A minibinder against a Bacillota sulfurylase subunit

Target sequence: MDRLILQRVCELQAKGEPFALITILSTKGSTPRKAGAVMLMERIGRTVGTIGGGCGEAEVKQRALLAMDEQTSCIHRVNMVNDVAAEEGMVCGGSMEVFIQVFAGFPCQ

Starting binder, 66 residues: MSSKLDKLFIKLFKLMLENPKEAKEFLEKNEDEFEEYLKKYIKDKEEYKAILKILMDAAEEFIKEQ

Backbone model:
């Protein structure tokens, strides 16, 4: 877990801004990152860290935006063998399971 | 609703930055509370236990960096 991610988490919490913390729980096959990789995603789309880039990360980012809108944490499973961009020669042959943990900002008052 | 979960994890993360030995102790002492919160979102025992292990490993990694 990257110190920069935790520093940004503390900053966002102090500002009362919502964010999602995405953690890889498990992987199968060829994946760019392994279990324990963490990415922070702000509601505005800015990220700190990575879970490997490419199609899988893009899918997780979209799910995280939805999770923040729903204000609920969730497990999301990505099967990267179904990506159309797999032809690009990227590492797109595996799957991963991530925990998307949503941190709500200051209460609505 | 999620504010109690947020506070538990935010405290852990602050401790990881400030005093990682205390972060490890906090996670160990409060393991049942972390588990109860994770169970609200995660039904599979292997999944929520994996998160707890990742958090413990992170705390130990920060301890080694001191």
């Amino acid at each position: 877990m990257d110190r920069l991610i935790l520093q940004r988490v503390c900053e966002l919490q102090a500002k009362g801004e919502p964010f999602a913390l995405i953690t890889i729980l498990s992987t199968k096959g060829s994946t760019p990152r392994k279990a324990g990789a963490v990415m922070l995603m702000e509601r505005i789309g800015r990220t700190v860290g990575t879970i490997g880039g490419g199609c899988g990360e893009a899918e997780v980012k979209q799910r995280a935006l939805l999770a923040m809108d729903e204000q609920t944490s969730c497990i999301h499973r990505v099967n990267m063998v179904n990506d159309v961009a797999a032809e690009e020669g990227m590492v797109c042959g595996g799957s991963m399971e991530v925990f998307i943990q949503v941190f709500a900002g200051f209460p609505c008052q | 609703m999620s504010s109690k979960l947020d506070k538990l994890f935010i405290k852990l993360f602050k401790l990881m930055l400030e005093n990682p030995k205390e972060a490890k102790e906090f996670l160990e002492k409060n393991e049942d509370e972390f588990e109860e919160y994770l169970k609200k979102y995660i039904k599979d025992k292997e999944e929520y236990k994996a998160i707890l292990k990742i958090l413990m490993d992170a705390a130990e990694e920060f301890i080694k960096e001191q």

The target was a predicted sulfurylase small subunit of molybdopterin cytosine dinucleotide biosynthesis. Its site combined a helix bearing Arg3, Leu6 and Gln13 with strands presenting Leu25, Ile75, Phe99 and Phe103. The binder covered this largely hydrophobic surface with three helices and a loop. All structures and outcomes here were computed predictions, not assay measurements. Each round applied edits to the best binder so far, called the baseline.

1. Leu17Ile/Tyr41Pro/Ile51Val/Ile54Val changed residues lying against, respectively, the target's helix, Ser73, Leu25 and Phe99, and Thr23, Leu25 and Gly36. The calculation strongly disfavored it. Val54 kept only target Leu25, and binder Glu65 lost its salt bridge to target Arg3. Proline may also have strained the second helix.

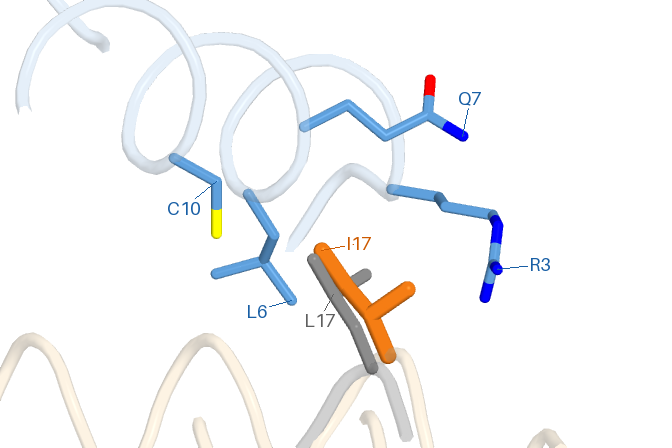
Leu17Ile near target Arg3, Leu6 and Gln7, with the old side chain gray, the new one orange and target residues blue. Each close-up shows one of several predicted models, with close polar atoms joined by dashes; the text goes by what most predictions agree on, which may be fewer bonds.

2. In Met16Leu/Leu17Ala/Ile51Leu/Glu65Asp, Met16 and Leu17 had shared target Leu6, Ile51 had covered Leu25 and Phe99, and Glu65 had paired with Arg3. The calculation was indifferent, and the baseline stayed. Ala17 and Asp65 only grazed the target, while Leu51 added target Thr23, perhaps offsetting those losses.

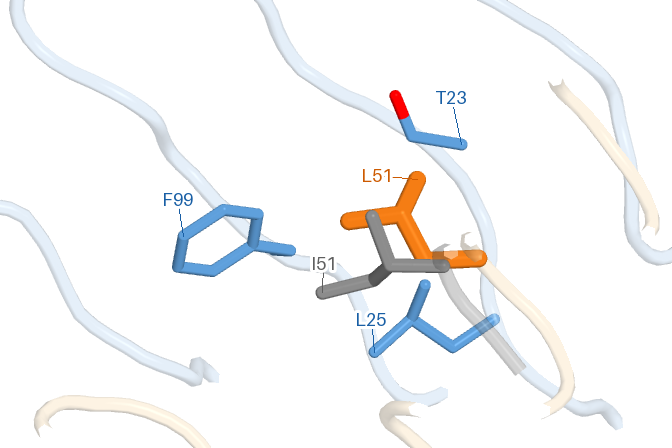
Ile51Leu beside target Thr23, Leu25 and Phe99.

3. Asp6Met/Tyr41Arg/Ala50Val/Glu65Asp replaced residues touching target Phe103, Ser73, Leu25 (faintly) and Arg3, in that order. It was neither favored nor disfavored, and was set aside. Met6 and Asp65 kept the old partners, while Arg41 reached target Phe99 and binder Leu38 left it, apparently an even trade.

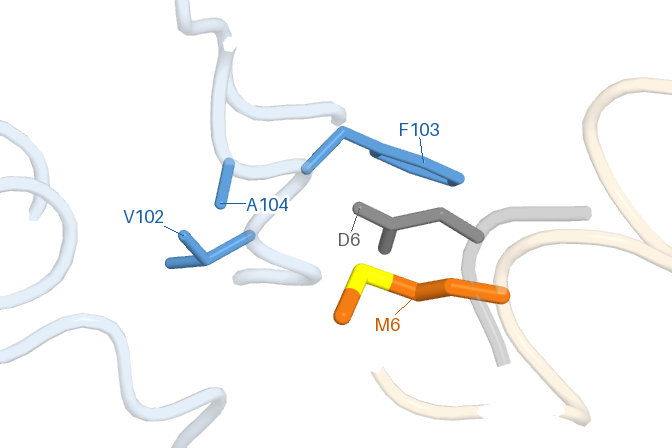
Asp6Met beside target Val102, Phe103 and Ala104.

4. Next came Ile10Asn/Phe13His/Phe62Val/Glu65Asp. Ile10 had rested on target Gln13 and Phe103, Phe13 on Leu6, Val9 and Leu21, and the other two against Arg3. This was strongly disfavored, and the binder could not be placed reliably. Polar groups on the first helix's hydrophobic face, costly to bury, were a plausible cause.

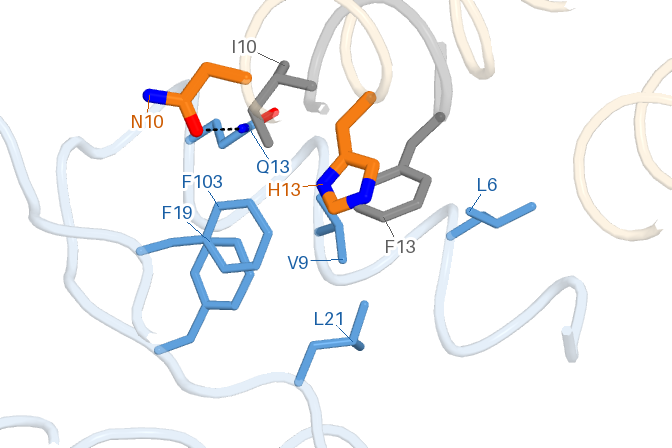
Phe13His and Ile10Asn with target Leu6, Val9, Gln13, Leu21 and Phe103.

5. Phe9Trp/Lys14Ser/Leu17Ser/Phe62Val altered Phe9's contact with target Gln101 and Phe103, Lys14's faint one with Cys10, and the cover that Leu17 and Phe62 gave Arg3 and Leu6. The calculation disfavored it heavily. Trp9 kept both partners, but Ser17 hardly reached the target and Val62 lost steady contact, probably leaving target Leu6 underpacked.

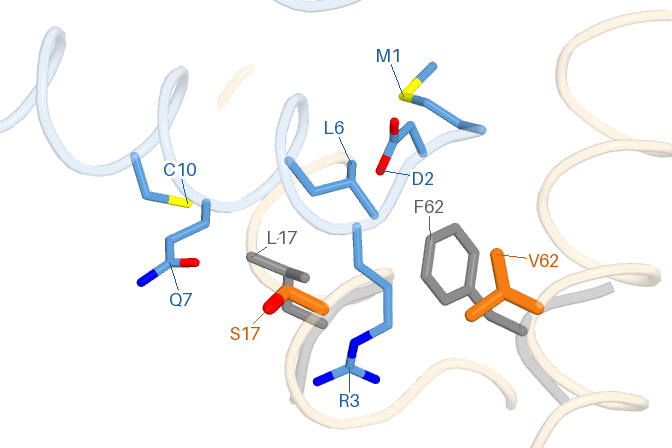
Leu17Ser and Phe62Val around target Arg3, Leu6 and Gln7.

6. Leu17Val/Tyr41Lys/Glu47Lys/Phe62Met changed two residues on target Arg3 and Leu6, the tyrosine on Ser73, and a glutamate close to the like-charged Glu97. The set was disfavored. Lys47 formed a salt bridge with target Glu97 and Met62 kept both partners, but Val17 held only target Leu6, and binder Ile54 left target Leu25. Lost packing may have outweighed the charge pair.

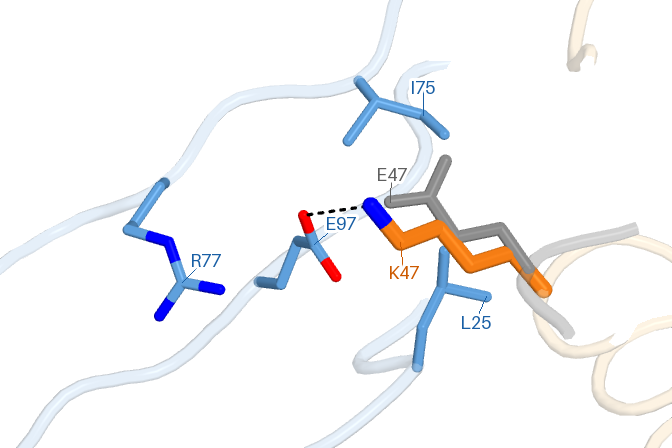
Glu47Lys among target Leu25, Ile75, Arg77 and Glu97.

7. In Asp6Gln/Phe34Met/Tyr41Lys/Phe62Met, Asp6 had touched target Phe103, Tyr41 had touched Ser73, and Phe62 had covered Arg3 and Leu6; Phe34 had no stable target partner. The calculation favored it, and all four edits entered the baseline. Gln6 retained target Phe103 and hydrogen-bonded to the backbone of Ala104, while binder Glu47 gained target Leu25. A neutral amide plausibly suited that aromatic neighborhood better than a carboxylate, though no edit was isolated.

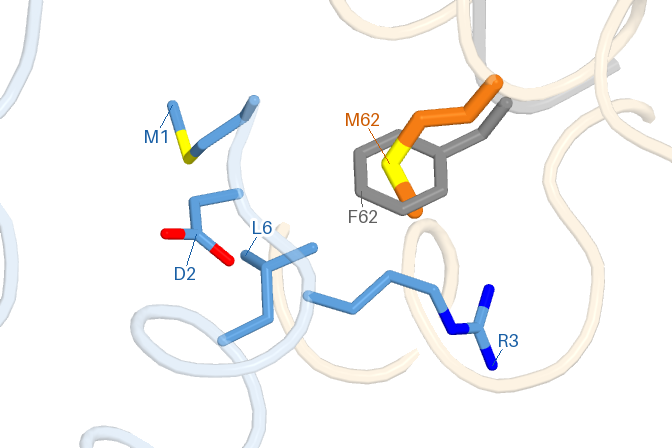
Phe62Met beside target Met1, Arg3 and Leu6.

8. Ile10Gln/Lys14Arg/Ile54Phe/Ala58Arg replaced residues facing, respectively, target Gln13 and Phe103, Cys10, the patch around Leu25, and the edge of Met1. It was disfavored by a wide margin, with no dependable placement. The larger residues at 54 and 58 may have crowded the interface, and position 10 had again turned polar.

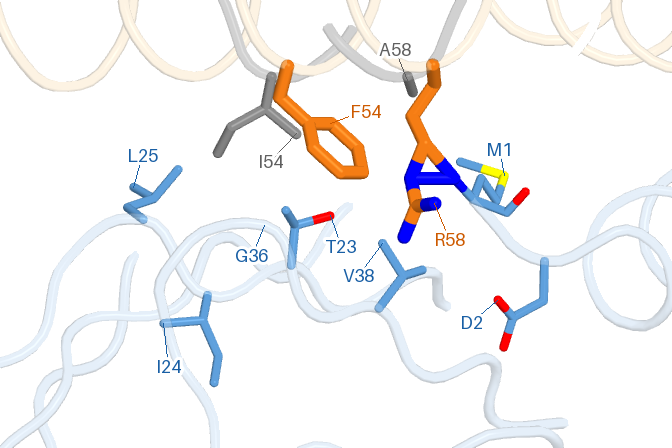
Ile54Phe and Ala58Arg with target Met1, Thr23, Leu25 and Gly36.

9. Ile10Leu/Leu17Val/Glu47Lys/Ile51Val followed. Ile10 and Leu17 had touched the target's helix and Ile51 its Leu25 and Phe99, while Glu47 had paired with target Arg77 beside Glu97. The calculation disfavored the combination. Lys47 paired with target Glu97 instead, and Val51 only brushed its partners. Exchanging one salt bridge for another may have gained little.

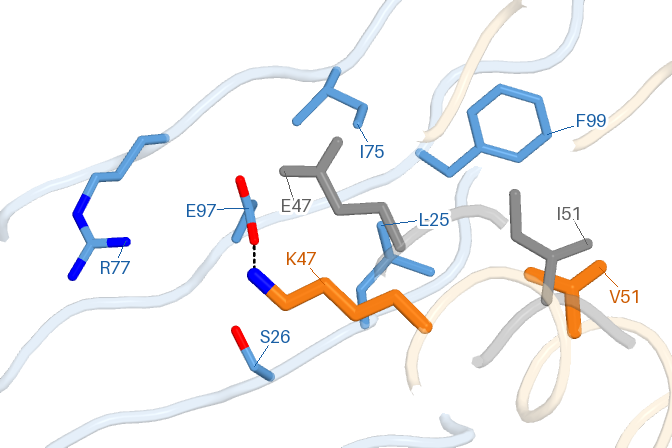
Glu47Lys and Ile51Val near target Leu25, Arg77, Glu97 and Phe99.

10. Ile10Leu/Glu22Lys/Leu27Phe/Ile51Val repeated the edits facing target Phe103 and Phe99, adding two at positions without steady target contact. The calculation showed no preference, so the baseline stood. Leu10 added target Phe19 and Val51 kept both partners. These conservative edits seemed tolerable, which cast suspicion on Leu17Val/Glu47Lys in the previous round's setting.

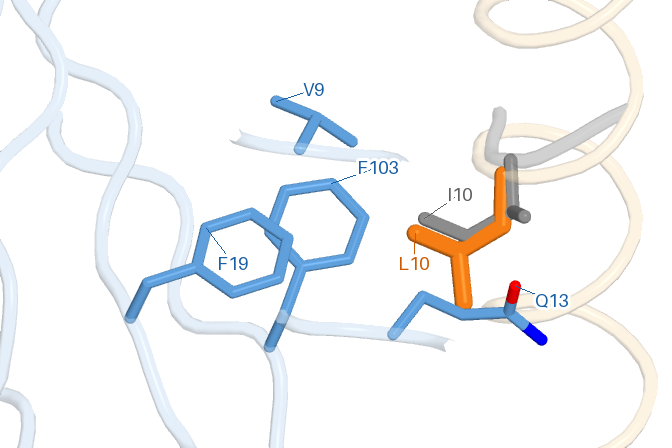
Ile10Leu among target Val9, Gln13, Phe19 and Phe103.

11. Leu17Lys/Ile42Glu/Glu47Asp/Ala50Ser changed Leu17 on target Leu6 and Gln7, the loop's Ile42 on target Ile75 and Phe99, and two residues near target Leu25. It was strongly disfavored, and no trustworthy arrangement of the complex emerged. Putting charges into two hydrophobic contacts was the likeliest problem.

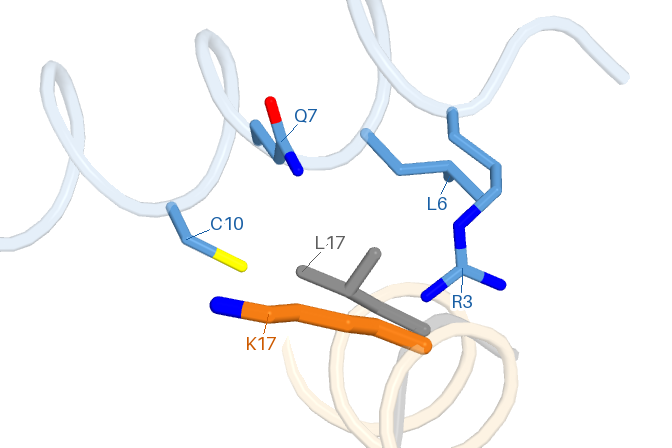
Leu17Lys near target Arg3, Leu6 and Gln7, with the variant laid onto the earlier design's pose.

12. In Leu5Ile/Phe9Tyr/Leu17Met/Ala58Met, Leu5 had no steady target partner, Phe9 had lain on target Gln101 and Phe103, Leu17 on Leu6 and Gln7, and Ala58 just beside Met1. The calculation strongly disfavored it. Tyr9 and Met17 preserved their contacts, and Met58 reached target Asp2 and Leu6. Binder Glu47 and Ile54 lost packing on the strands, however, suggesting that bulk at 58 disturbed the third helix.

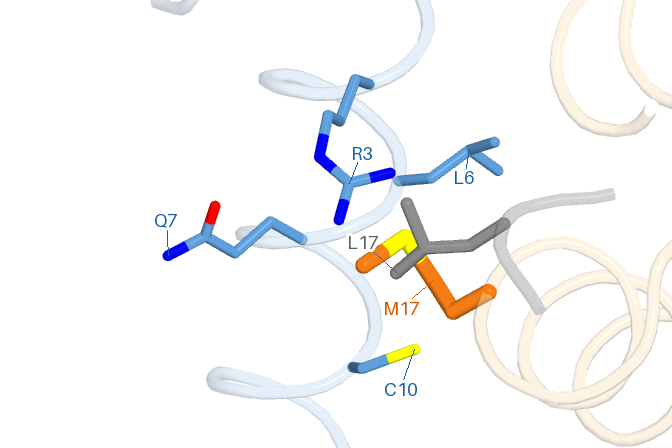
Leu17Met beside target Leu6, Gln7 and Cys10.

13. Leu17Val/Glu47Lys/Ala50Val/Ile54Val revisited the leucine on target Leu6 and Gln7, the glutamate by Arg77 and Glu97, the alanine skimming Leu25, and the isoleucine on Thr23, Leu25 and Gly36. This was favored and became the baseline. Val17 met target Leu6 and Cys10, Lys47 bridged to Glu97, Val50 reached Ala35, and Val54 lay against the target's Met1 and Gly36. Each edit had appeared earlier in a set that brought no gain, so the benefit probably depended on the combination, perhaps growth at 50 complementing shrinkage one helical turn away.

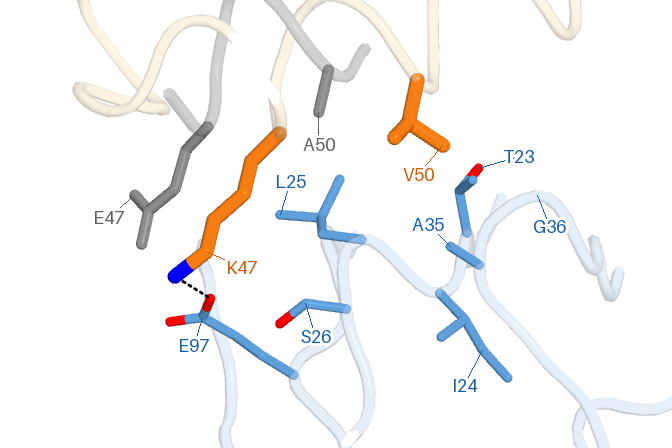
Glu47Lys and Ala50Val with target Leu25, Ala35 and Glu97.

14. Phe9Leu/Lys41Ala/Ile42Val/Met62Glu changed Phe9 on target Phe103, Lys41 on Phe99, Ile42 on Leu25, Ile75 and Phe99, and Met62 on Arg3 and Leu6. The calculation disfavored it. Val42 kept only target Phe99, which Ala41 scarcely reached. A new salt bridge from Glu62 to target Arg3 apparently could not repay the thinner packing.

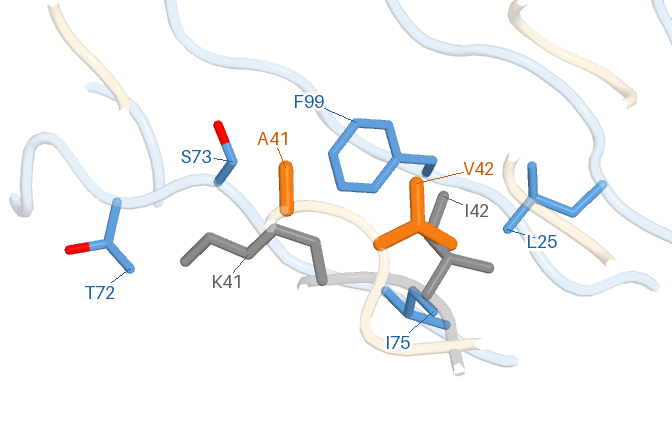
Ile42Val and Lys41Ala near target Leu25, Ser73, Ile75 and Phe99.

15. Before Ile10Lys/Lys41Phe/Ile51Thr/Ala58Lys, Ile10 had touched target Gln13, Phe19 and Phe103, Lys41 and Ile51 had shared Phe99, and Ala58 had grazed the target's Met1. The round was disfavored. Phe41 and Lys58 added contacts, but Lys10 lost both aromatic partners and Thr51 only skimmed the strands. Those hydrophobic losses probably mattered more.

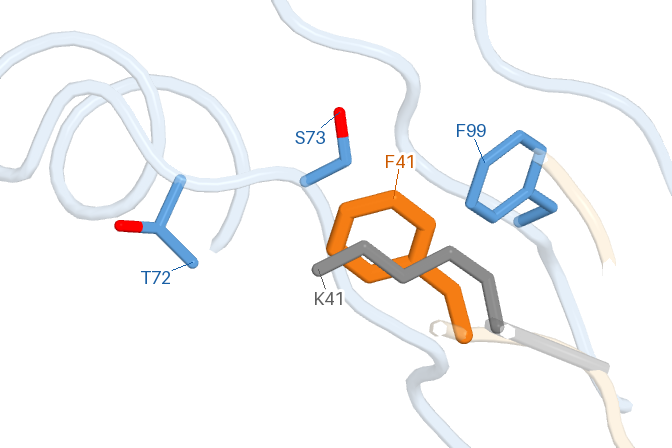
Lys41Phe beside target Thr72, Ser73 and Phe99.

16. Phe9Val/Val17Ile/Ile42Leu/Val54Ser altered residues on, respectively, target Phe103, Leu6 and Cys10, the patch around Ile75, and Met1 and Gly36. The calculation favored the baseline over it. Leu42 kept its partners, while Ser54 hydrogen-bonded to the backbone of target Gly36 but left target Met1. Binder Ile10 and Phe13 each lost an aromatic neighbor, hinting at a looser first helix.

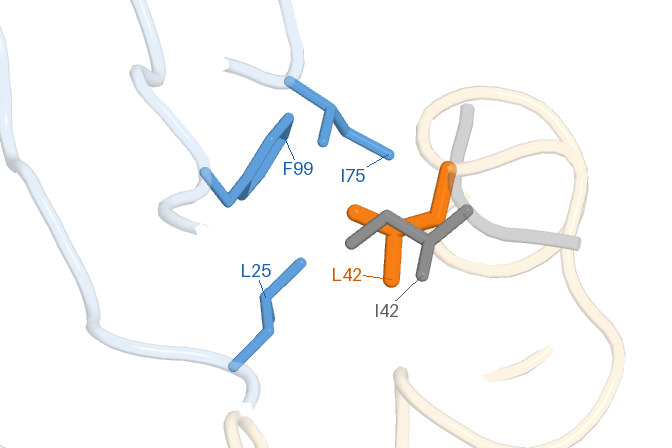
Ile42Leu among target Leu25, Ile75 and Phe99.

17. Ile10Phe/Phe13Tyr/Met16Arg/Val50Ala changed Phe13, nestled among target Met1, Leu6, Val9, Leu21 and Phe103, along with residues on target Phe19, Leu6 and Ala35. It was heavily disfavored. The binder shifted, bringing Tyr13 against target Ile5 and Val38, while Arg16 left target Leu6 and Ala50 lost steady contact. The original seat may have been unable to accept the added bulk and polarity.

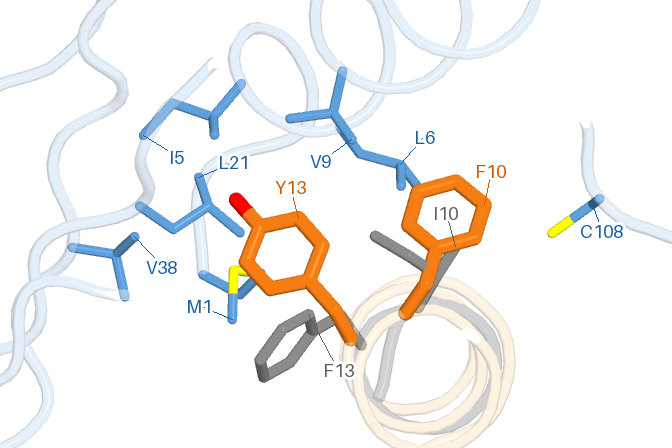
Phe13Tyr and Ile10Phe with target Ile5, Leu6, Val9 and Val38, the old binder laid onto the new pose.

18. Gln6His/Leu38Phe/Ile42Thr/Ala58Gly replaced the glutamine bonded to target Ala104, two residues on Phe99, and the alanine near target Met1. The calculation disfavored it strongly. His6 lacked the hydrogen bond, Thr42 retained only target Ile75, and binder Phe13 left target Leu6. These losses probably contributed, and glycine may have weakened the third helix.

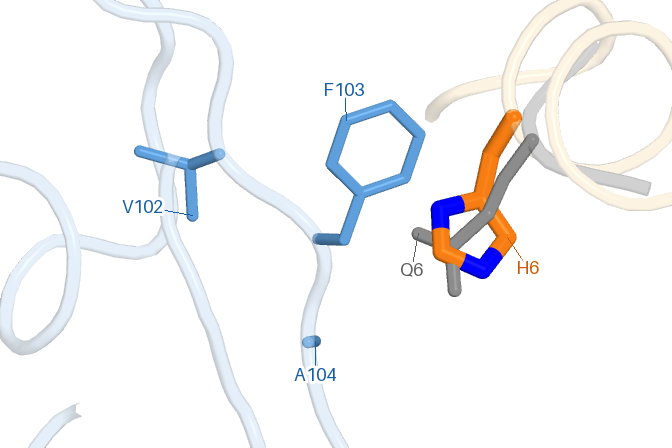
Gln6His beside target Val102, Phe103 and Ala104.

19. Met16Ala/Val17Ile/Ile51Val/Ala59Val changed two residues on target Leu6, one on Thr23, Leu25 and Phe99, and one without stable target contact. It was neither favored nor disfavored, and was not kept. Ala16 and Val51 made only light contact, while Ile17 exchanged target Cys10 for Gln7, suggesting some latitude at these positions.

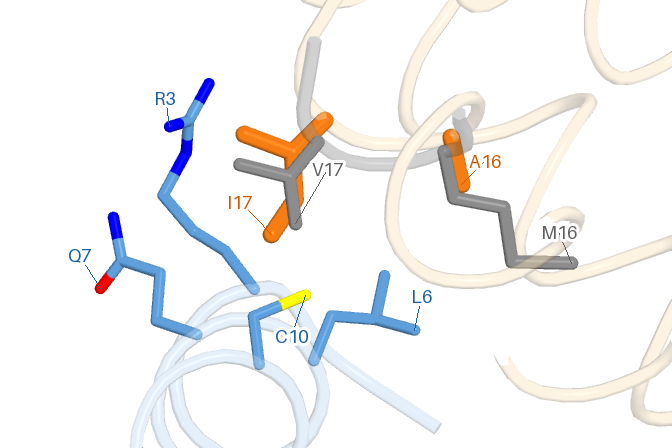
Val17Ile and Met16Ala near target Leu6, Gln7 and Cys10.

The best design came from round 13 and was strongly favored over the start, with a confidently predicted interface. It carried Asp6Gln/Leu17Val/Phe34Met/Tyr41Lys/Glu47Lys/Ala50Val/Ile54Val/Phe62Met.

Final binder: MSSKLQKLFIKLFKLMVENPKEAKEFLEKNEDEMEEYLKKKIKDKEKYKVILKVLMDAAEEMIKEQ

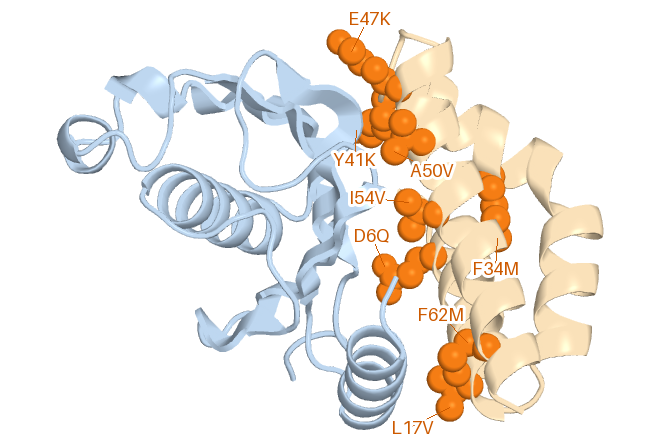
The whole final complex, with the target pale blue, the binder pale orange and side chains that differ from the start as orange spheres.

Because edits always came in groups, the preferences at single positions remained inferences. Above all, the predictions favored well-fitted hydrophobic cover. Binder Phe13 and an aliphatic residue at 10 spanned the target's helix and Phe103, with binder Phe9 alongside. Binder Leu38, Ile42 and an aliphatic residue at 51 covered the strands around target Phe99, and a large nonpolar residue at 62, methionine or phenylalanine, covered target Arg3 and Leu6.

Around that core, the predictions favored Gln6 bonding to the target's backbone, an acid at 65 facing target Arg3, and Lys47 facing target Glu97, the last only in the company of valines at 50 and 54. They disfavored every set that put a polar residue at binder position 10, 17, 42, 51 or 54, or that replaced Phe9, Phe13, Ile42 or the small Ala58. An added salt bridge or hydrogen bond was generally a poor predicted trade for lost hydrophobic packing.